Side-chain changes in a minibinder against a DUF3293 domain-containing protein

The binder covered a stretch of β-sheet on its target, a DUF3293 domain-containing protein from Gammaproteobacteria, together with an acidic loop and one face of a neighbouring helix. This surface mixed exposed hydrophobic side chains with polar and charged ones. Nothing was tested at the bench: all structures and effects on binding were computed predictions.

Target sequence: MNDTVRDRWESVYRKAEYKLMLDDTTLTLRIGQYDADAEQLIQRATGLKREWYIITPCNPRSEQARSELNLYYFNELRYEVESRSGIWFQALNCDPSGEWPDEPGFMLVDADRVWVMDMGERFYQNALVTARVGEAPRLLWLNG

Starting binder, 63 residues: MRRRKMTAEEIVELAEKTIEDFSRKVDVIFNGNNDDMTEDQKVTMAEAALVIEVGSFIFRVLQ

Computed backbone of the complex, before any changes:
């Protein structure tokens, strides 16, 4: 995709906190920070073997949408996520500066990368968050 | 593919499970060990959980 899009948004996405609701607790993931305890909790809760993805449908094109519209997008993605075979958990992408609204989404366990990228593109997202077992979370840029 | 309509008993059972699942999620969000979430973040997470549970319920009943 456009290098200007990455330049504009990368700092924001890297500073964000990616919160995950597991069955009995929540935890926070951060770009570039490997957290072995968090990974172990995720592995224990999900059986994670390869990698996870965090995706949100909110604020397409990184343009702030009305809350009602973001809830509509969230429900559309929920349908697609629930329709696939696989393990998933609720996620929330948080801006610690408070300048950008929190974006609810999903963490997908060992999902097919092509499928996840197609969903992100369907909802006009600039990037997803992903991590392989043993590695820190990183951005996966779409439309490259 | 044609779907069979749910009976009234099946709808009630699904509604009860939906309420139980939502209540469990709310308990995790507000009463779980999550010392780095703000109150606003907890509310947003709970609102999203509600959309999940209600959305799933509606589609299961209507399909």

The binder's first helix lay beside the target's acidic loop at D23 and D24, and its connecting loop crossed the strands carrying K19 and T26. Its second helix ran past target L92 and Q90 and along the helix bearing F74 and E82. Each step changed the binder and was compared with the parent sequence, the best design up to that point.

With V28→L + I52→T, predicted affinity increased. In the first helix, valine had touched target D24 and T25, and the longer leucine also reached M21 and T26. In the second helix, threonine stayed against target W88 and Q90 but gave up isoleucine's contacts with F74, R78 and F106. Hydrogen bonds appeared from binder K25 to target Q90 and from binder Q41 to target D102. Fuller packing at 28 or a smaller, more polar residue at 52 could have helped. Both changes entered the parent sequence.

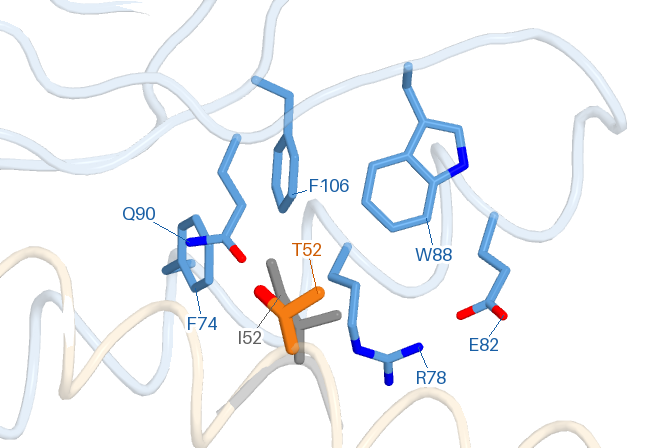
I52→T, with the old side chain in gray, the new one in orange and target residues, including F74, W88 and Q90, in blue. Dashes in these pictures mark polar contacts in a single prediction; the text follows the consensus of the predictions, so the two can differ.

R24→A + A49→L scored far below the parent sequence and was discarded. Arginine in the first helix had hydrogen-bonded to the backbone of target D23, whereas alanine made no lasting contact. Leucine in the second helix pressed against target Q90, which A49 had only grazed, and binder K25 lost its bond to that glutamine. Either missing hydrogen bond may have contributed.

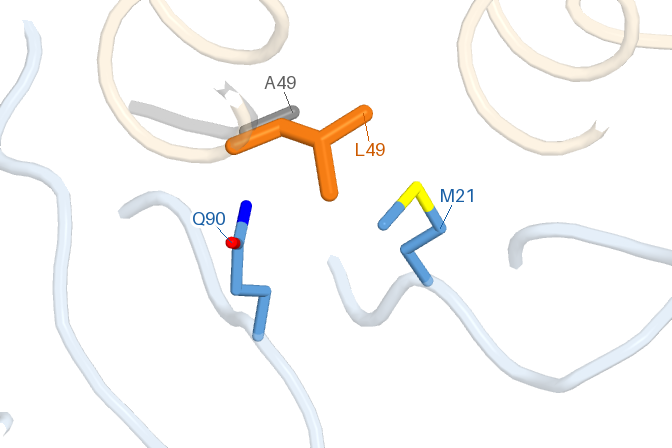
A49→L beside target M21 and Q90.

M37→Y + Q41→E was expected to reduce affinity and was not kept. Tyrosine in the connecting loop lay against target K19, as methionine had. Early in the second helix, glutamate formed a salt bridge with K19 but lost glutamine's hydrogen bond to target D102 and brought negative charge close to both D102 and E17. That repulsion plausibly outweighed the new bridge, particularly as binder D36 lost its own pairing with K19.

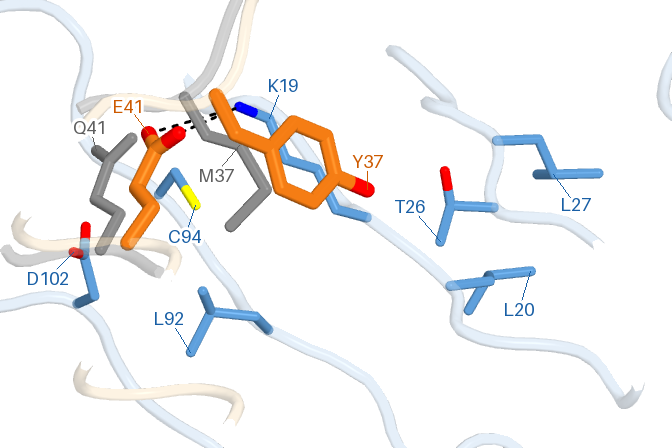
M37→Y and Q41→E near target K19, L92, C94 and D102.

For V51→Y + F59→R, the predicted effect was strongly negative, leaving the parent sequence unchanged. Both positions lay in the second helix. Tyrosine kept valine's contact with target F74 but exchanged N75 for L71. Arginine retained phenylalanine's contacts with target Y79 and E82, adding a salt bridge to E82 and hydrogen bonds to its backbone and to S83. These apparent gains did not explain the result, although binder Q41 did lose its hold on target D102.

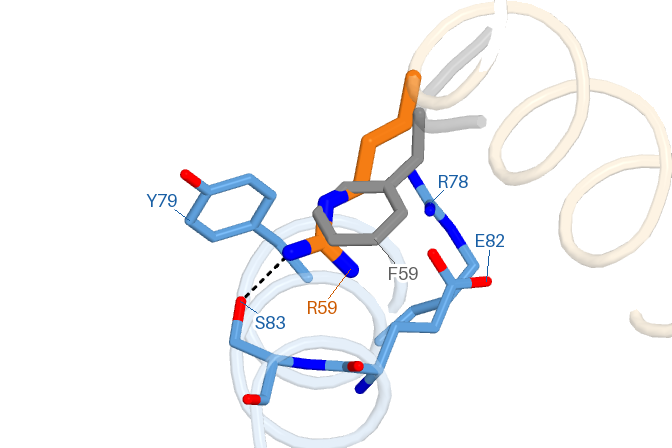
F59→R with target Y79, E82 and S83.

Predicted affinity decreased sharply with L28→D + E47→D, and the pair was dropped. Aspartate at 28 abandoned leucine's contacts with target M21, T25 and T26 and sat against D23 and D24, probably poor company for another acid. Binder R24 and K25 both lost their hydrogen bonds to the target. In the second helix, shortening E47 removed only a glancing contact with target L71.

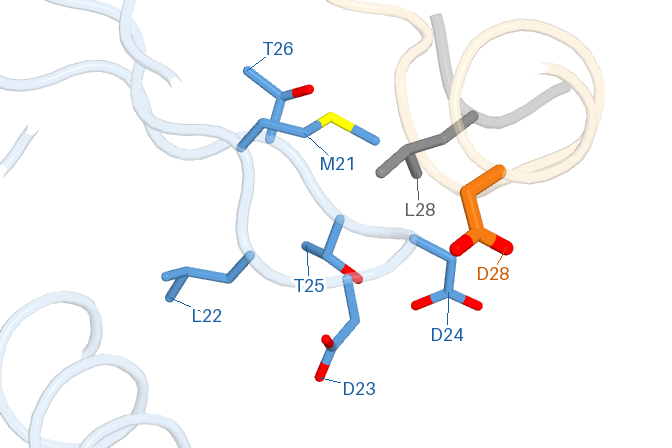
L28→D beside the target segment from M21 to T26.

K25→I + M37→I also scored far below the parent sequence, which stayed in place. Isoleucine at 25 still touched target M21 but had no side-chain donor to replace lysine's hydrogen bond to Q90. At 37, the contact moved from target K19 to T26, while binder L28 came away from M21 and T26. The β-branched side chains may have fitted less easily than the flexible ones they replaced.

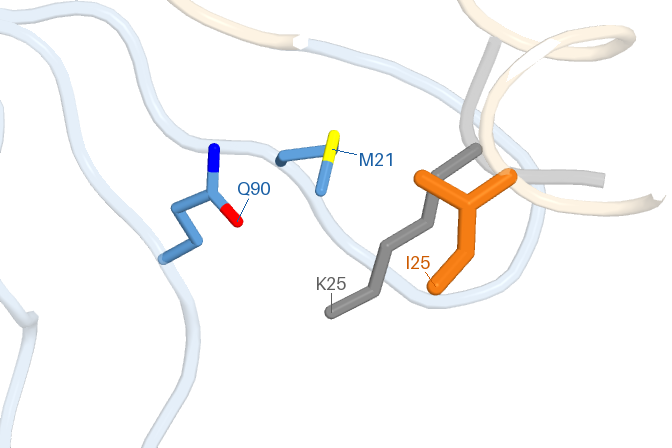
K25→I with target M21 and Q90.

M45→I + R60→V was expected to reduce affinity greatly and was set aside. Methionine, facing the sheet from the second helix, had rested on target L92, and isoleucine touched both L92 and M21. Near the binder's end, valine lost arginine's marginal contact with target E82. The local contacts offered little explanation for so large a drop, though binder Q41 again separated from target D102.

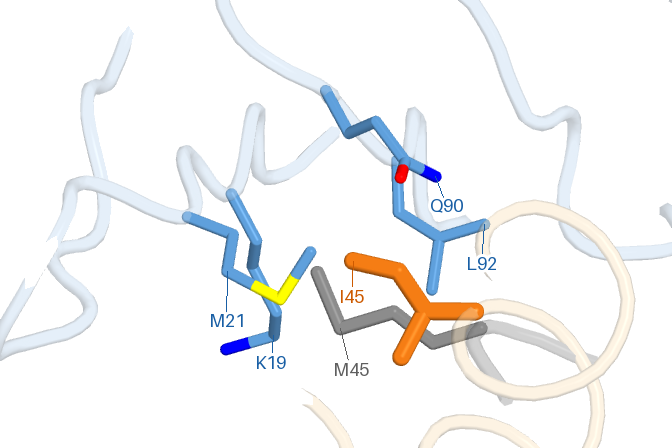
M45→I among target K19, M21, Q90 and L92.

The predicted effect of R24→K + N34→Y was strongly negative, so neither change was retained. Lysine preserved the positive charge but not arginine's bond to the backbone of target D23, suggesting that reach and geometry mattered there. In the binder's loop, tyrosine stayed against target T26 but hydrogen-bonded to T25, where asparagine had bonded to T26. The bond from binder Q41 to target D102 disappeared too.

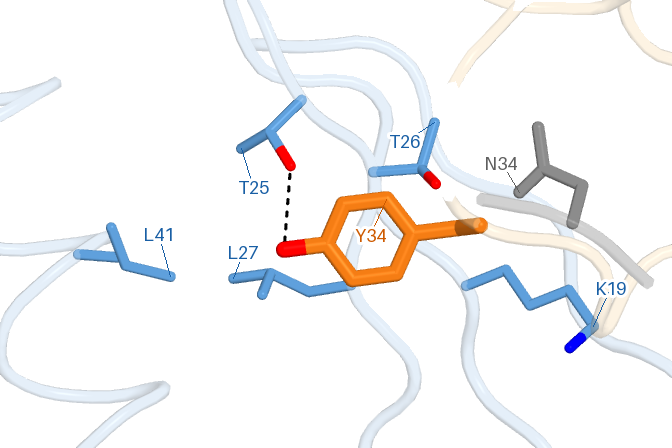
N34→Y near target K19, T25 and T26.

R24→A + A48→I scored far below the parent sequence and went no further. Alanine at 24 again removed the bond to target D23. Midway along the second helix, A48 had fitted against target F74 and P104. Isoleucine kept those contacts and extended to Q90, which lost its hydrogen bond from binder K25. Crowding was possible, but its cost could not be separated from that of losing the arginine.

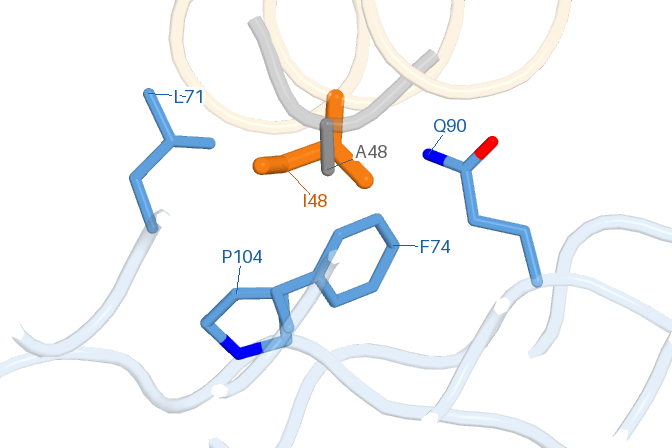
A48→I among target F74, Q90 and P104.

With K25→H + S56→E, predicted affinity decreased steeply, and the variant was rejected. The binder could not be placed reliably on the target, so its new contacts were unknown. In the parent sequence, K25 had bonded to target Q90, and S56 in the second helix to target E82. Histidine may have lacked the reach, and glutamate would probably have set one negative charge against another.

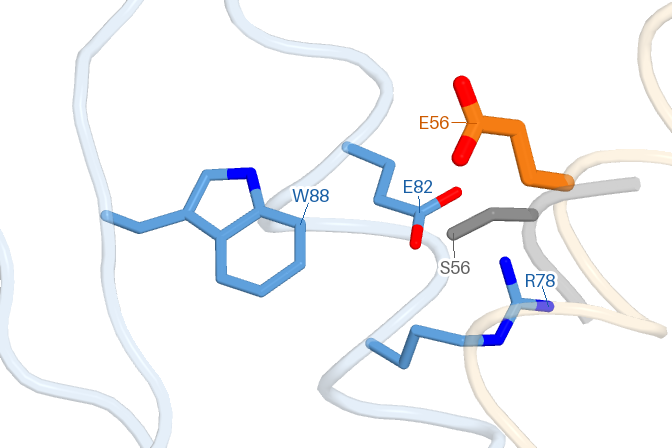
S56→E with target R78, E82 and W88.

D36→F + S56→K had a negative predicted effect and was not adopted. In the binder's loop, aspartate had formed a salt bridge with target K19 and a hydrogen bond with T28. Phenylalanine removed a like-charge approach to target E17 but merely leaned on K19. Lysine at 56 lay against target E82 and W88 without replacing serine's hydrogen bond or forming a salt bridge. Both sites thus traded directed polar interactions for simple packing, a likely source of the loss.

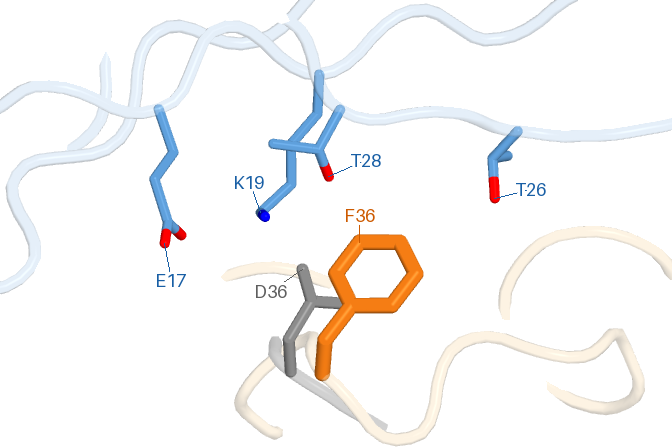
D36→F beside target E17, K19 and T28.

A48→K + F59→Y was expected to reduce affinity severely, and the parent sequence stood. No dependable binding arrangement emerged. Lysine would have put a long, charged side chain where alanine met the nonpolar target residues F74 and P104. That seemed a likelier problem than adding a hydroxyl to the ring beside target Y79 and E82, but neither change was tried alone.

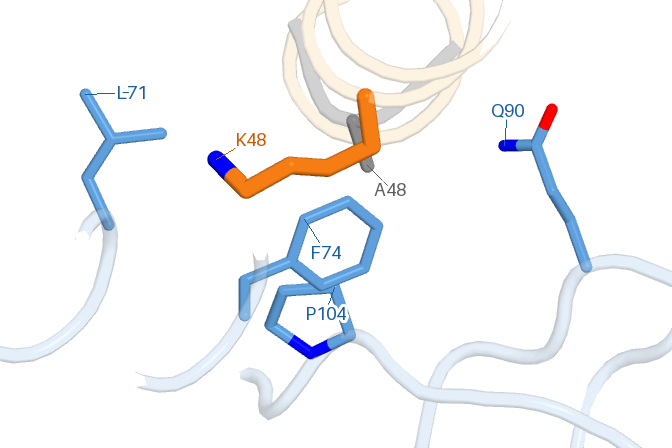
A48→K near target L71, F74 and P104.

A49→L + R60→H scored below the parent sequence and was left behind. This time leucine only brushed target M21 and Q90, and histidine, like arginine, hardly reached E82. Binder R24 gained a salt bridge with target D24, but binder K25 and Q41 lost their hydrogen bonds. The K25 bond had vanished in both variants carrying L49, hinting that extra bulk disturbed the arrangement around target Q90.

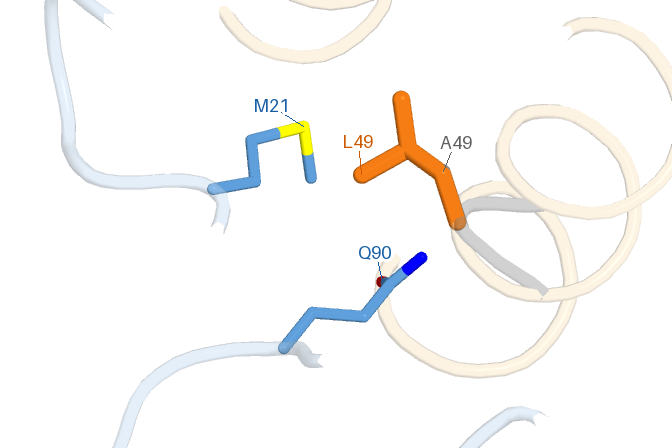
A49→L with target M21 and Q90 alongside.

Predicted affinity decreased with L28→K + T52→L, so neither was carried forward. Lysine bonded to the backbone of target D23 but surrendered leucine's packing across M21, D24, T25 and T26, and binder R24 lost its own bond to D23. Leucine at 52 kept threonine's target neighbours and recovered F74 and R78, which the starting isoleucine had touched. Any benefit from that wider contact apparently failed to offset the disruption along the first helix.

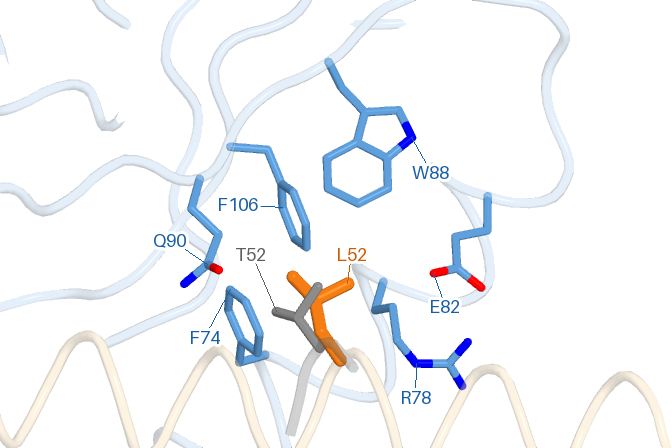
T52→L among target F74, R78, W88 and Q90.

M45→W + R60→K was expected to enhance affinity. Where methionine had touched only target L92, tryptophan spread over K19, L20, M21, T26, A91 and L92. Binder N34 gained a hydrogen bond to target K19 and binder F59 reached S83, though binder L28 left T26. Lysine at 60 remained at the fringe of target E82. The broad indole ring covering the sheet was therefore the likelier contributor, although it was not tested separately. This variant became the parent sequence.

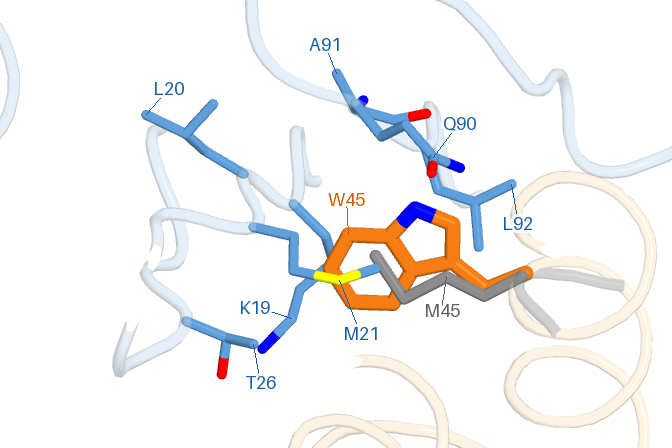
M45→W with target K19, M21, T26, A91 and L92.

K25→Y + M37→Q scored far below the new parent sequence and was discarded. Tyrosine maintained contact with target M21 but lost lysine's bond to Q90, while glutamine lay against target K19 as methionine had. Binder N34 and D36 lost their hydrogen bonds to target K19 and T28, and binder W45 slipped off A91. A new backbone bond from binder A49 to target Q90 seemingly did not compensate.

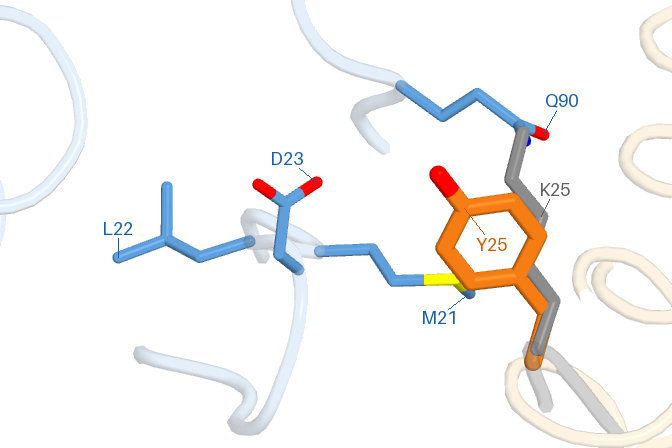
K25→Y near target M21, D23 and Q90.

For Q41→Y + W45→I, the predicted effect was strongly negative, and both changes were dropped. The modelled complex was too uncertain to assign contacts. The changes removed the amide that had bonded to target D102 and the ring that had spanned the sheet between M21 and L92. Isoleucine was unlikely to cover the same area, and tyrosine may have been too bulky beside target C94.

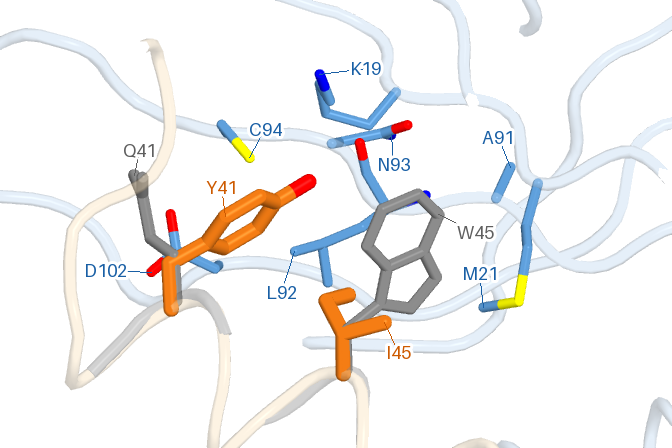
Q41→Y and W45→I laid onto the earlier design's pose, with target K19, M21, L92, C94 and D102.

D36→F + T52→P was expected to reduce affinity greatly and was not kept. Here too, the binder's position on the target was unresolved. Phenylalanine could not reproduce aspartate's polar links to target K19 and T28. Threonine had touched target W88 and, in this parent sequence, hydrogen-bonded to Q90. Proline lacked both its hydroxyl and a backbone NH, and may have distorted the second helix.

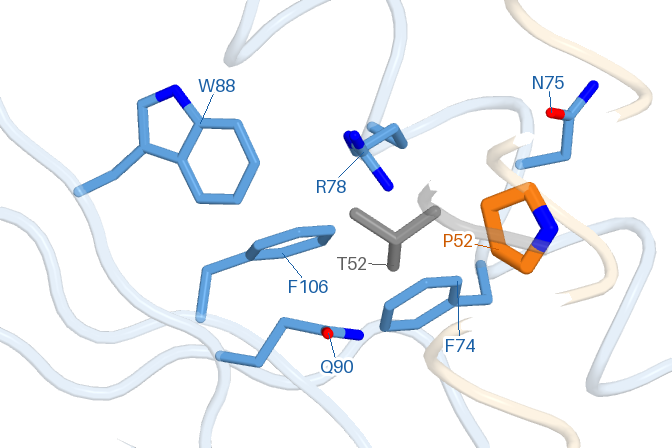
T52→P among target F74, R78, W88 and Q90.

With K25→I + A48→Q, predicted affinity decreased sharply, and the parent sequence was retained. No trustworthy placement of the binder was found. Isoleucine again removed the amine that had bonded to target Q90, while glutamine introduced a larger, polar group at alanine's site against target F74 and P104. The result was consistent with limited room at 48, though either change could have been responsible.

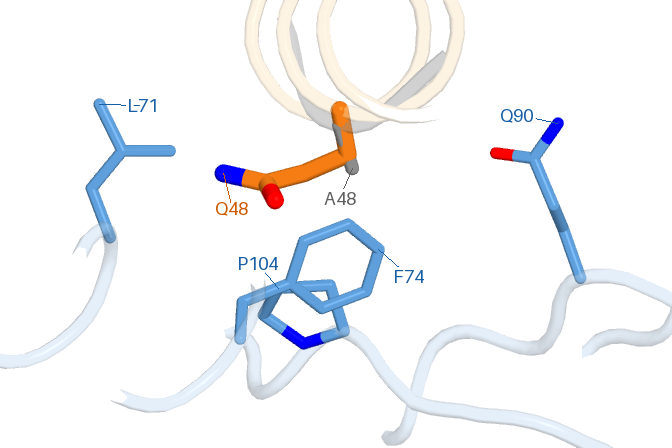
A48→Q beside target F74, Q90 and P104.

The best design overall carried V28→L + M45→W + I52→T + R60→K. It scored far above the starting binder, and its interface was predicted with confidence.

Final binder sequence: MRRRKMTAEEIVELAEKTIEDFSRKVDLIFNGNNDDMTEDQKVTWAEAALVTEVGSFIFKVLQ

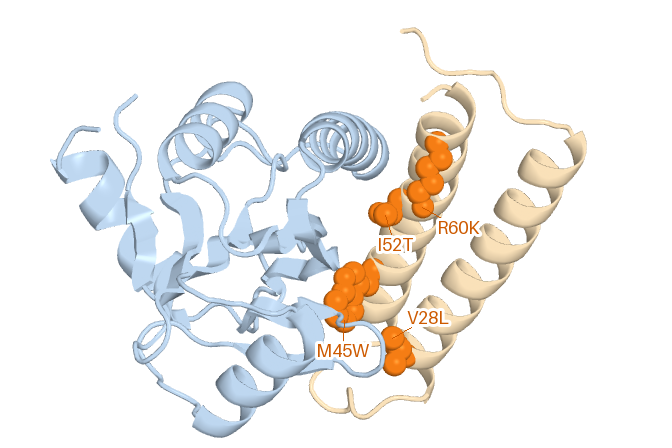
The whole final complex, with the target in pale blue, the binder in pale orange and side chains that differ from the start as orange spheres.

For this target, the predictions favored hydrophobic coverage of the sheet, with a broad aromatic residue at binder position 45 over target M21 and L92, and leucine at 28 joining binder I29 against M21. Further along the second helix they favored modest side chains: alanine at 48 against target F74 and P104, alanine at 49, valine at 51 beside F74 and N75, and threonine at 52 beside W88 and Q90. Binder F59 covered the target helix around Y79, while position 60 made little contact with any residue tried.

Around that packing, the predictions favored well-placed polar groups. These were arginine at binder position 24 for the backbone of target D23, lysine at 25 for Q90, asparagine at 34 and aspartate at 36 for K19 and the nearby threonines, neutral glutamine at 41 for D102, and serine at 56 for E82. They disfavored acids at binder positions 28, 41 and 56 next to target carboxylates, extra bulk at 48 or 49, isoleucine at 45, proline within the second helix, and added contacts that came at the expense of existing hydrogen bonds. Because every step paired its changes, these preferences for individual positions remained inferences.